# Nanobody mutations against a type III secretion system protein

The target was a type III secretion system protein from Enterobacterales, possibly a single domain of it.

Target sequence: MDMDLVVVRNLQLFFRFAELPYTEVKPCMEWRIGQRAVFVEVHQQRILLTTGRLNPQANLEELRTLQQRWRLERFYGIPQRIYLLSTGIMVSCSPHTASGAEFWYQIYKQQYALLKTLEGEWS

Starting nanobody, numbered sequentially along the chain: QVQLVESGGALVQPGGSLRLSCAASGFTVSEYSTRWYRQAPGKEREWVAGMFTILNKTSYEDSVKGRFTISRDDARNTVYLQMNSLKPEDTAVYYCNVQLGREYWGQGTQVTVSS

Here is the predicted structure of the unmutated complex.
Amino acid sequence: MDMDLVVVRNLQLFFRFAELPYTEVKPCMEWRIGQRAVFVEVHQQRILLTTGRLNPQANLEELRTLQQRWRLERFYGIPQRIYLLSTGIMVSCSPHTASGAEFWYQIYKQQYALLKTLEGEWS
Amino acid sequence: QVQLVESGGALVQPGGSLRLSCAASGFTVSEYSTRWYRQAPGKEREWVAGMFTILNKTSYEDSVKGRFTISRDDARNTVYLQMNSLKPEDTAVYYCNVQLGREYWGQGTQVTVSS
């Protein structure tokens, strides 16, 4: 799969905006920063953006709480999938094809902010 | 000390199968994602497959999808690449890779697919 140069450049900008350690752009990328995990996948020039809160003790009640808290307008109209894995809870979406790095960064910030509500507020 | 040692590379005929191994030390394959890359003569190193441990997910380059399978054996701290339906264009040195603050690479193992 040949990745479009526009997508490559937006991913590089996104890494800078999100302060993610450098990596060569490739179809599947991940970062682990403490309890935060970030994943970016590229399929047919469209990205799948996932932010996770790592917690092996995460449970269904926490999942339901986040599903009740999220709001479409807080994610600029992009629906979020929120799911539980043995490693923690993930918030995932695929921004529209016309979007770019700054939009992805705003979504990324909201994904993490939602997850952080389980820890009590960071101030 | 992080080390990755690949093995299993061989000369095989088109349509054949081969399993590569990546023995890891200095980290655990059950906690950190590992990746396979390959480099053909005169070409840049390219990503082939990855195992996203946190997402419990595997992913593959389009040209190998359906033919190659990445897996791991936690007891042996080893990652595998099962390669089926091999083609001449799969000829390359195969490397495994992990990123732990910096990237770590094995020495590579040569796979040659030729009549």

None of these binders was made or assayed, so every structure and binding effect is a prediction.

## The CDR loops and the target's strands

Round 1 introduced S33Y/L55W/K57Y into the starting nanobody and was computed to be unfavorable. Binder S33 had hydrogen-bonded to target E30, binder L55 had rested on target F39 and M90, and binder K57 had formed a salt bridge with target E41. The variant could not be placed reliably. Three bulky aromatics arrived together and a charge pair was removed, so no single cause stood out.

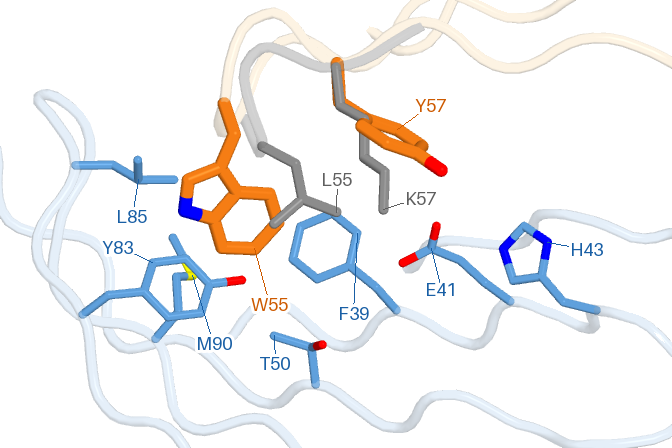
L55W and K57Y, overlaid on the earlier pose near target F39, E41 and M90, with old side chains gray, new ones orange and target residues blue. Here and below, any dashes link polar atoms that lie close in one sampled model; the discussion ignores those that don't recur across predictions.

In round 2, F52Y/E103Q was computed to be unfavorable. Binder F52 in CDR2 had lain against target C28, M29, E30 and F39, whereas binder E103 in CDR3 only grazed target T23. No dependable binding mode emerged, and the contacts did not explain why such conservative changes fared worse.

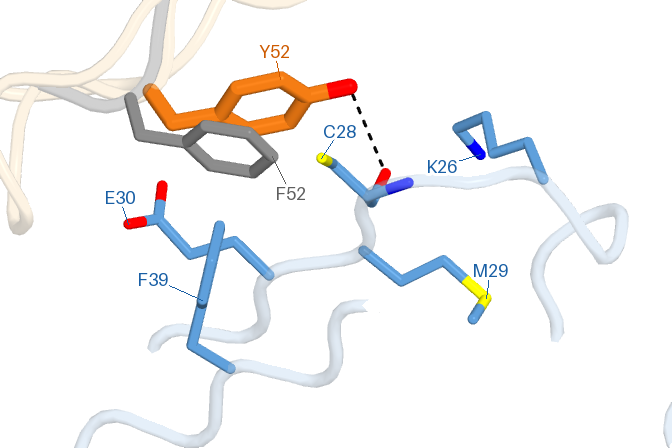
F52Y beside target C28, M29, E30 and F39.

The CDR3 pair Q99L/G101Y, in round 3, was also computed to be unfavorable. Binder Q99 had only brushed target T23, and binder G101 had no lasting contact. The variant's position was uncertain, leaving no sign that the added hydrophobic groups found a partner.

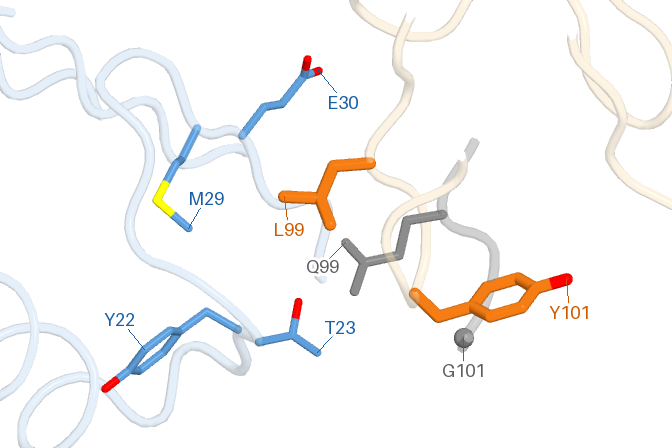
Q99L and G101Y near target Y22, T23, M29 and E30.

Round 4 tried F52N/I54F, with a computed outcome that was unfavorable. Binder I54 in CDR2 had packed against target R32, F39, L54 and T87, with a backbone hydrogen bond to T87. No convincing complex was obtained. Asparagine removed the aromatic surface at binder position 52, while phenylalanine may have fitted poorly in the space that isoleucine occupied.

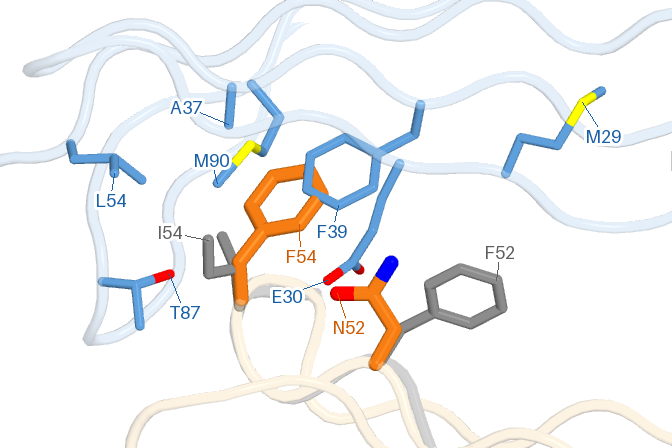
I54F and F52N, overlaid on the earlier pose near target E30, F39, L54 and T87.

For round 5, S33N/S59L was computed to be unfavorable. Binder S33 in CDR1 had supplied a hydrogen bond to target E30, and binder S59 in CDR2 lay just within reach of target C28. The variant's placement was unresolved. Asparagine can also donate a hydrogen bond, but both replacements were larger than serine and may have lacked room.

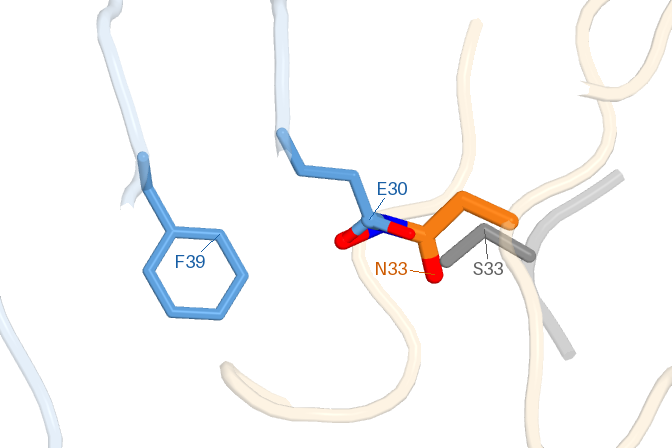
S33N beside target E30 and F39.

L55I/E103M followed in round 6 and was computed to be unfavorable. Isoleucine retained the hydrophobic character of binder L55 but branches closer to the backbone, which might have altered its fit on target F39 and M90. With no reliable complex, that could not be separated from the loss of charge at binder position 103.

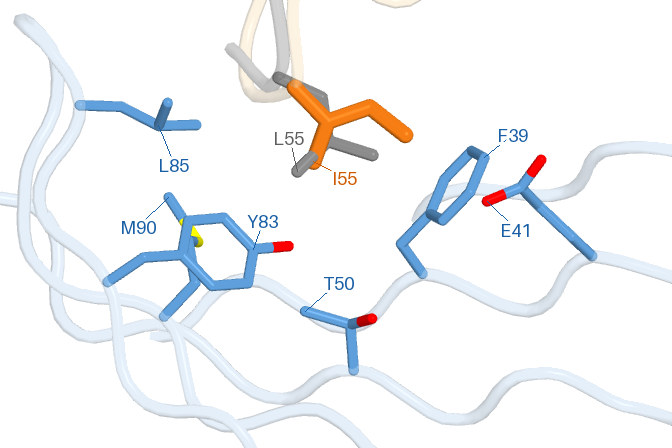
L55I near target F39, L85 and M90.

Round 7 combined E31V/Q99N/E103R, and the set was computed to be unfavorable. All three binder residues had been peripheral, with E31 skimming target R32 and the other two skimming target T23. The variant had no well-defined orientation, and those faint contacts offered little explanation.

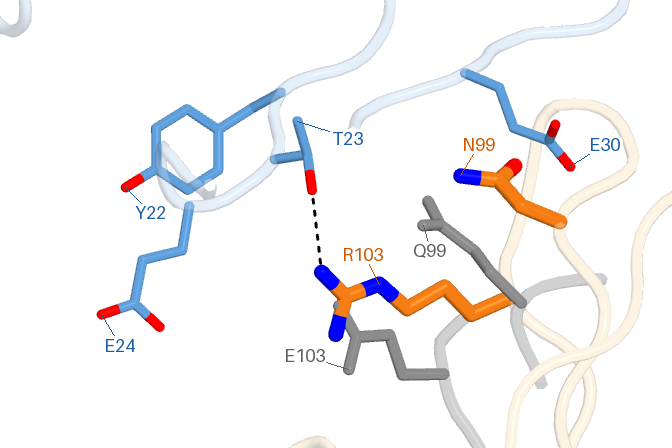
E103R and Q99N near target Y22, T23 and E24.

## CDR2 around target F39

In round 8, F52Y/I54F/L55F was computed to be unfavorable. The three original binder residues had all touched target F39, and making this cluster entirely aromatic gave no trustworthy complex. The rings may not all have fitted together.

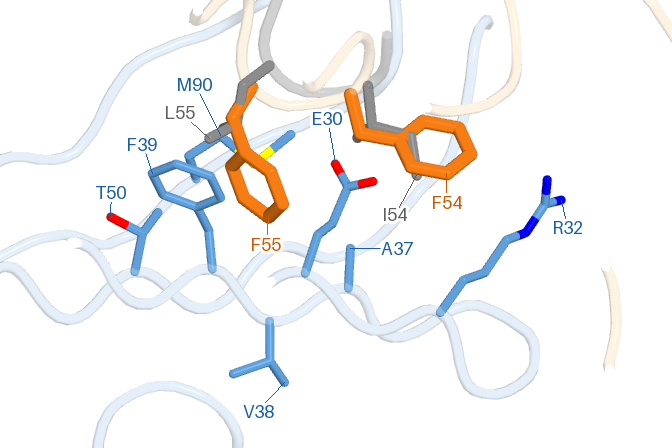
I54F and L55F near target E30, R32, F39 and M90.

Round 9, L55D/S59G, was computed to be unfavorable, and the starting nanobody remained the working design. The variant could not be positioned with confidence. Aspartate put a charge where binder L55 had met the nonpolar target F39 and M90, a plausible cost, although the glycine was introduced at the same time.

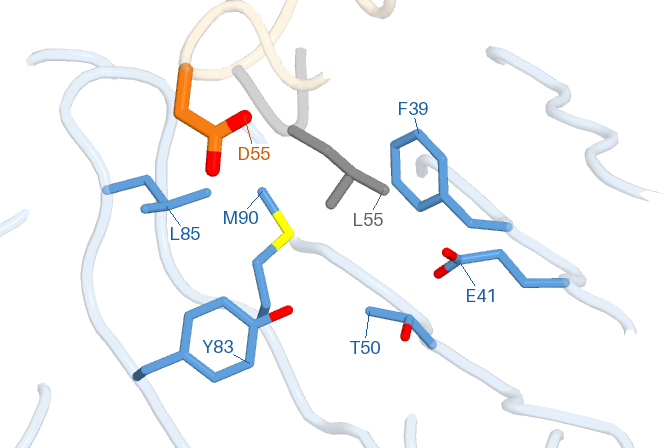
L55D, overlaid on the earlier pose near target F39, E41 and M90.

The round 10 pair, F52Y/L55F, was computed to be favorable and became the working design. Binder Y52 still packed against target C28, E30 and F39, no longer against M29, and added a hydrogen bond to the C28 backbone. Binder F55 kept leucine's contacts with target F39 and M90 and extended to E30, A37, V38 and T50. Its flat ring probably covered this stretch of strands more fully.

Neighboring contacts shifted too. Binder I54 traded target F39 for E30, and binder K57 gained contact with target F39. In the framework, W47 lost target C28, and E61 lost a hydrogen bond to the backbone of target M1. This variant differed from that of round 8 only in retaining I54, so phenylalanine at binder position 54 was the liability in that combination.

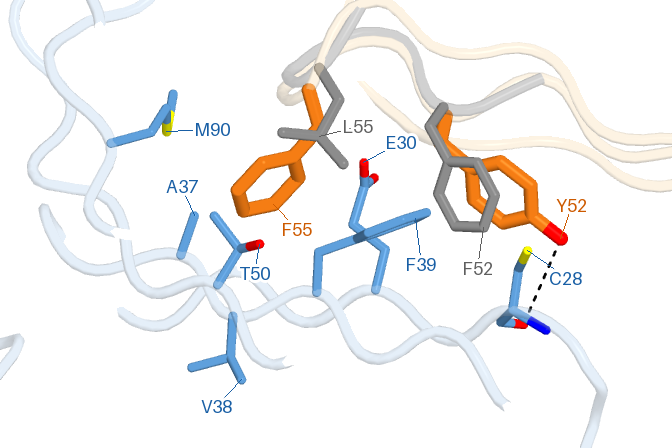
L55F and F52Y against target C28, E30, A37, V38, F39, T50 and M90.

Round 11 applied Y52E/S59T to the new working design and was computed to be strongly unfavorable. Binder Y52 and S59 had both rested against target C28, and the variant had no credible binding mode. Glutamate gave up the ring and brought a negative charge near target E30, either of which could have hurt. The threonine's share was unknown.

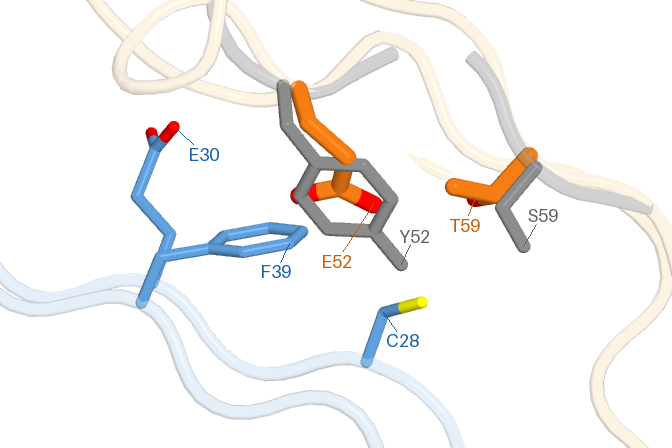
Y52E and S59T, overlaid on the earlier pose near target C28, E30 and F39.

Y52F/I54T, in round 12, was computed to be unfavorable. Binder F52 preserved the packing on target C28, E30 and F39 but had no hydroxyl, and the hydrogen bond to the C28 backbone disappeared. Binder T54 kept the backbone hydrogen bond to target T87 but lost isoleucine's packing on E30 and R32. Either loss could have contributed.

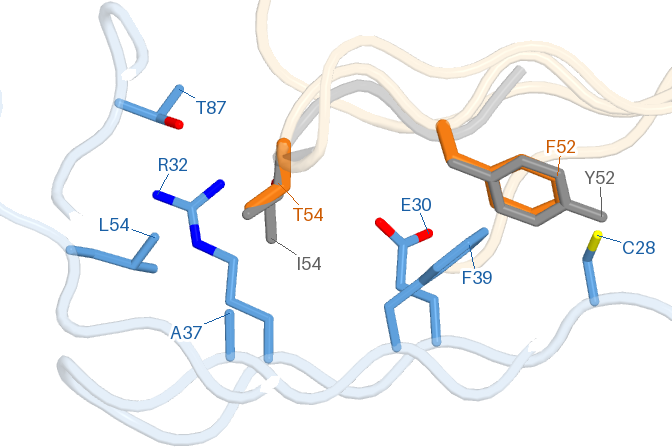
I54T and Y52F near target C28, E30, R32, F39 and T87.

In round 13, Y52H/S59I was computed to be strongly unfavorable. No secure placement was found. Histidine offered a smaller, more polar ring to the surface that binder Y52 had covered, and isoleucine added bulk beside target C28. Their effects could not be separated.

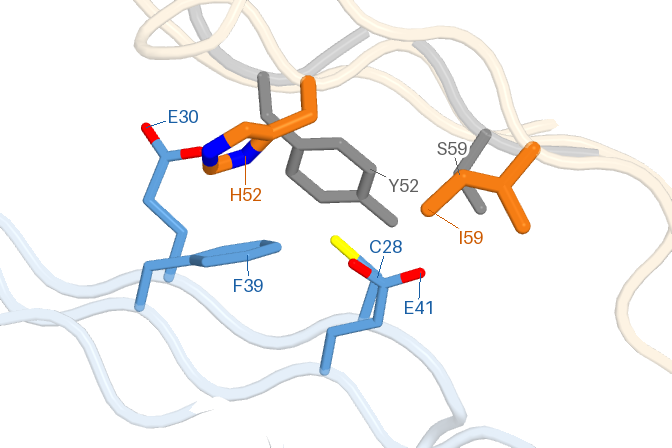
Y52H and S59I near target C28, E30 and F39.

Round 14 made S33R/Y52H/I54E, a combination computed to be strongly unfavorable. All three original binder residues had contacted target E30, and the variant's orientation was left undetermined. Arginine might in principle pair with that glutamate, but it is far longer than serine, and binder E54 put a like charge where a hydrophobic side chain had packed.

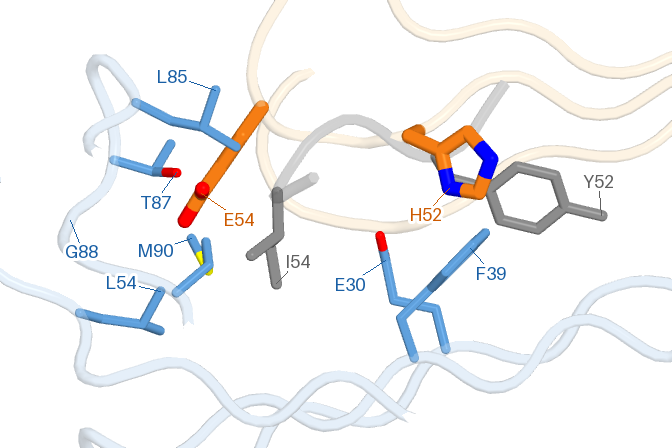
I54E and Y52H, overlaid on the earlier pose near target E30, F39, L54 and T87.

## Loop backbones and the margins near target E30 and C28

The mutations of round 15, V29I/T53S/R102G, were computed to be favorable, and all three entered the working design. Binder positions 29 in CDR1 and 102 in CDR3 had no persistent target contact before or after. Binder T53 had only grazed target E30, whereas S53 made a backbone hydrogen bond to it. Binder F55 gained one to the same residue, while binder Y52 lost its bond to target C28. Removing threonine's methyl group may have let CDR2 settle differently, but the serine was never tried alone.

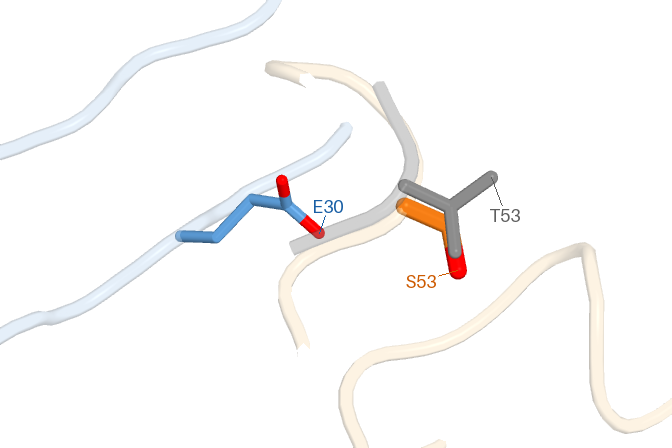
T53S beside target E30.

Round 16 brought Y52K/S53H/F55N and was computed to be strongly unfavorable. Binder Y52 and F55 had provided broad packing around target F39, and binder S53 and F55 had made backbone hydrogen bonds to target E30. The variant lacked a reliable position. Replacing both rings with polar side chains probably removed much of the nonpolar contact, and histidine may also have disturbed the loop.

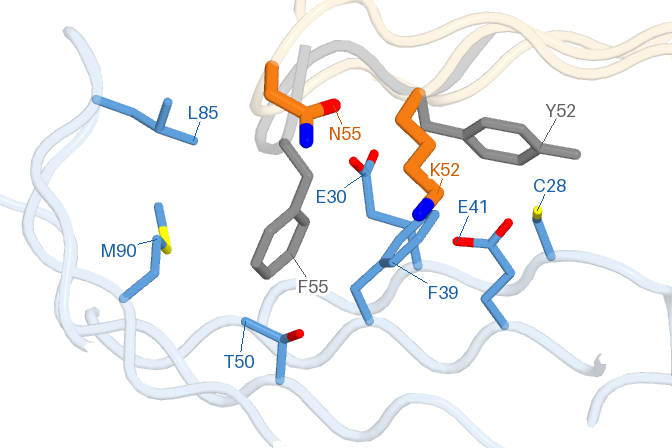
F55N and Y52K, overlaid on the earlier pose near target C28, E30, F39 and M90.

In round 17, S59G/L100I was computed to be favorable and was carried forward. Binder G59, like the serine, made only marginal contact with target C28, and binder position 100 in CDR3 had no stable contact in either form. Elsewhere, binder W47 gained packing on target K26 and C28, and binder I54 on target L54. Binder R35 lost its packing on target K26, and binder I54 and F55 lost backbone hydrogen bonds to target E30.

Glycine may have made room for W47, and separating the positively charged R35 and K26 may have helped, but neither mutation was isolated. S59G had also appeared in round 9, so that result more likely reflected L55D or the different background.

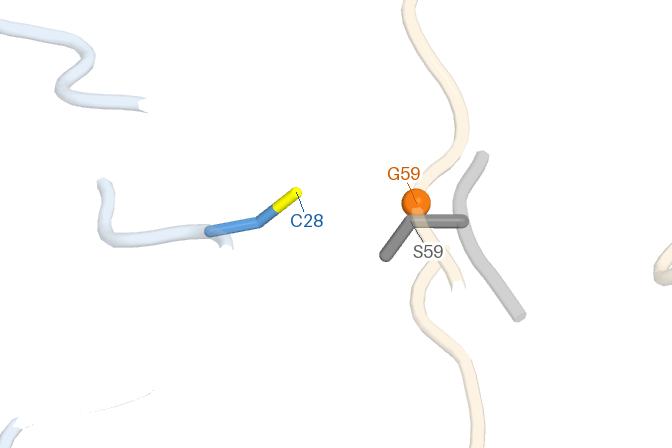
S59G beside target C28.

## The whole interface

The best design overall carried V29I/F52Y/T53S/L55F/S59G/L100I/R102G. It was computed to be far more favorable than the starting nanobody, and its interface was predicted with confidence.

Its sequence: QVQLVESGGALVQPGGSLRLSCAASGFTISEYSTRWYRQAPGKEREWVAGMYSIFNKTGYEDSVKGRFTISRDDARNTVYLQMNSLKPEDTAVYYCNVQIGGEYWGQGTQVTVSS

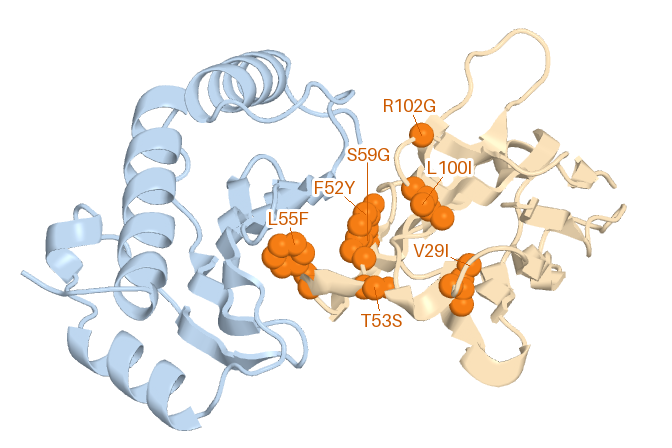
The final complex, with the target pale blue, the binder pale orange and side chains that differ from the start shown as orange spheres.

## What the target wants from a binder

The predictions favored a hydrophobic and aromatic CDR2 laid across the target's strands. Binder Y52 covered target C28, E30 and F39, and binder F55 spanned target E30, A37, V38, F39, T50 and M90. Between them, position 54 was best left as isoleucine, packed against target E30, R32 and L54 with a backbone hydrogen bond to T87.

Around this core, the favored design kept the small hydroxyl side chain of binder S33 bonded to target E30, and the positive charge of binder K57 paired with target E41. In the framework, W47 lay on target K26, P27 and C28, and D62 touched target M1. Small residues at binder positions 53 and 59 accompanied predicted gains, though always alongside other mutations. CDR3 made no steady contact.

The predictions argued against phenylalanine at binder position 54 alongside Y52 and F55. They also disfavored every variant with a charged or smaller polar residue at 52, 54 or 55, or a larger residue at 33 or 59. Because those mutations came in combinations, the pattern was better supported than any single substitution.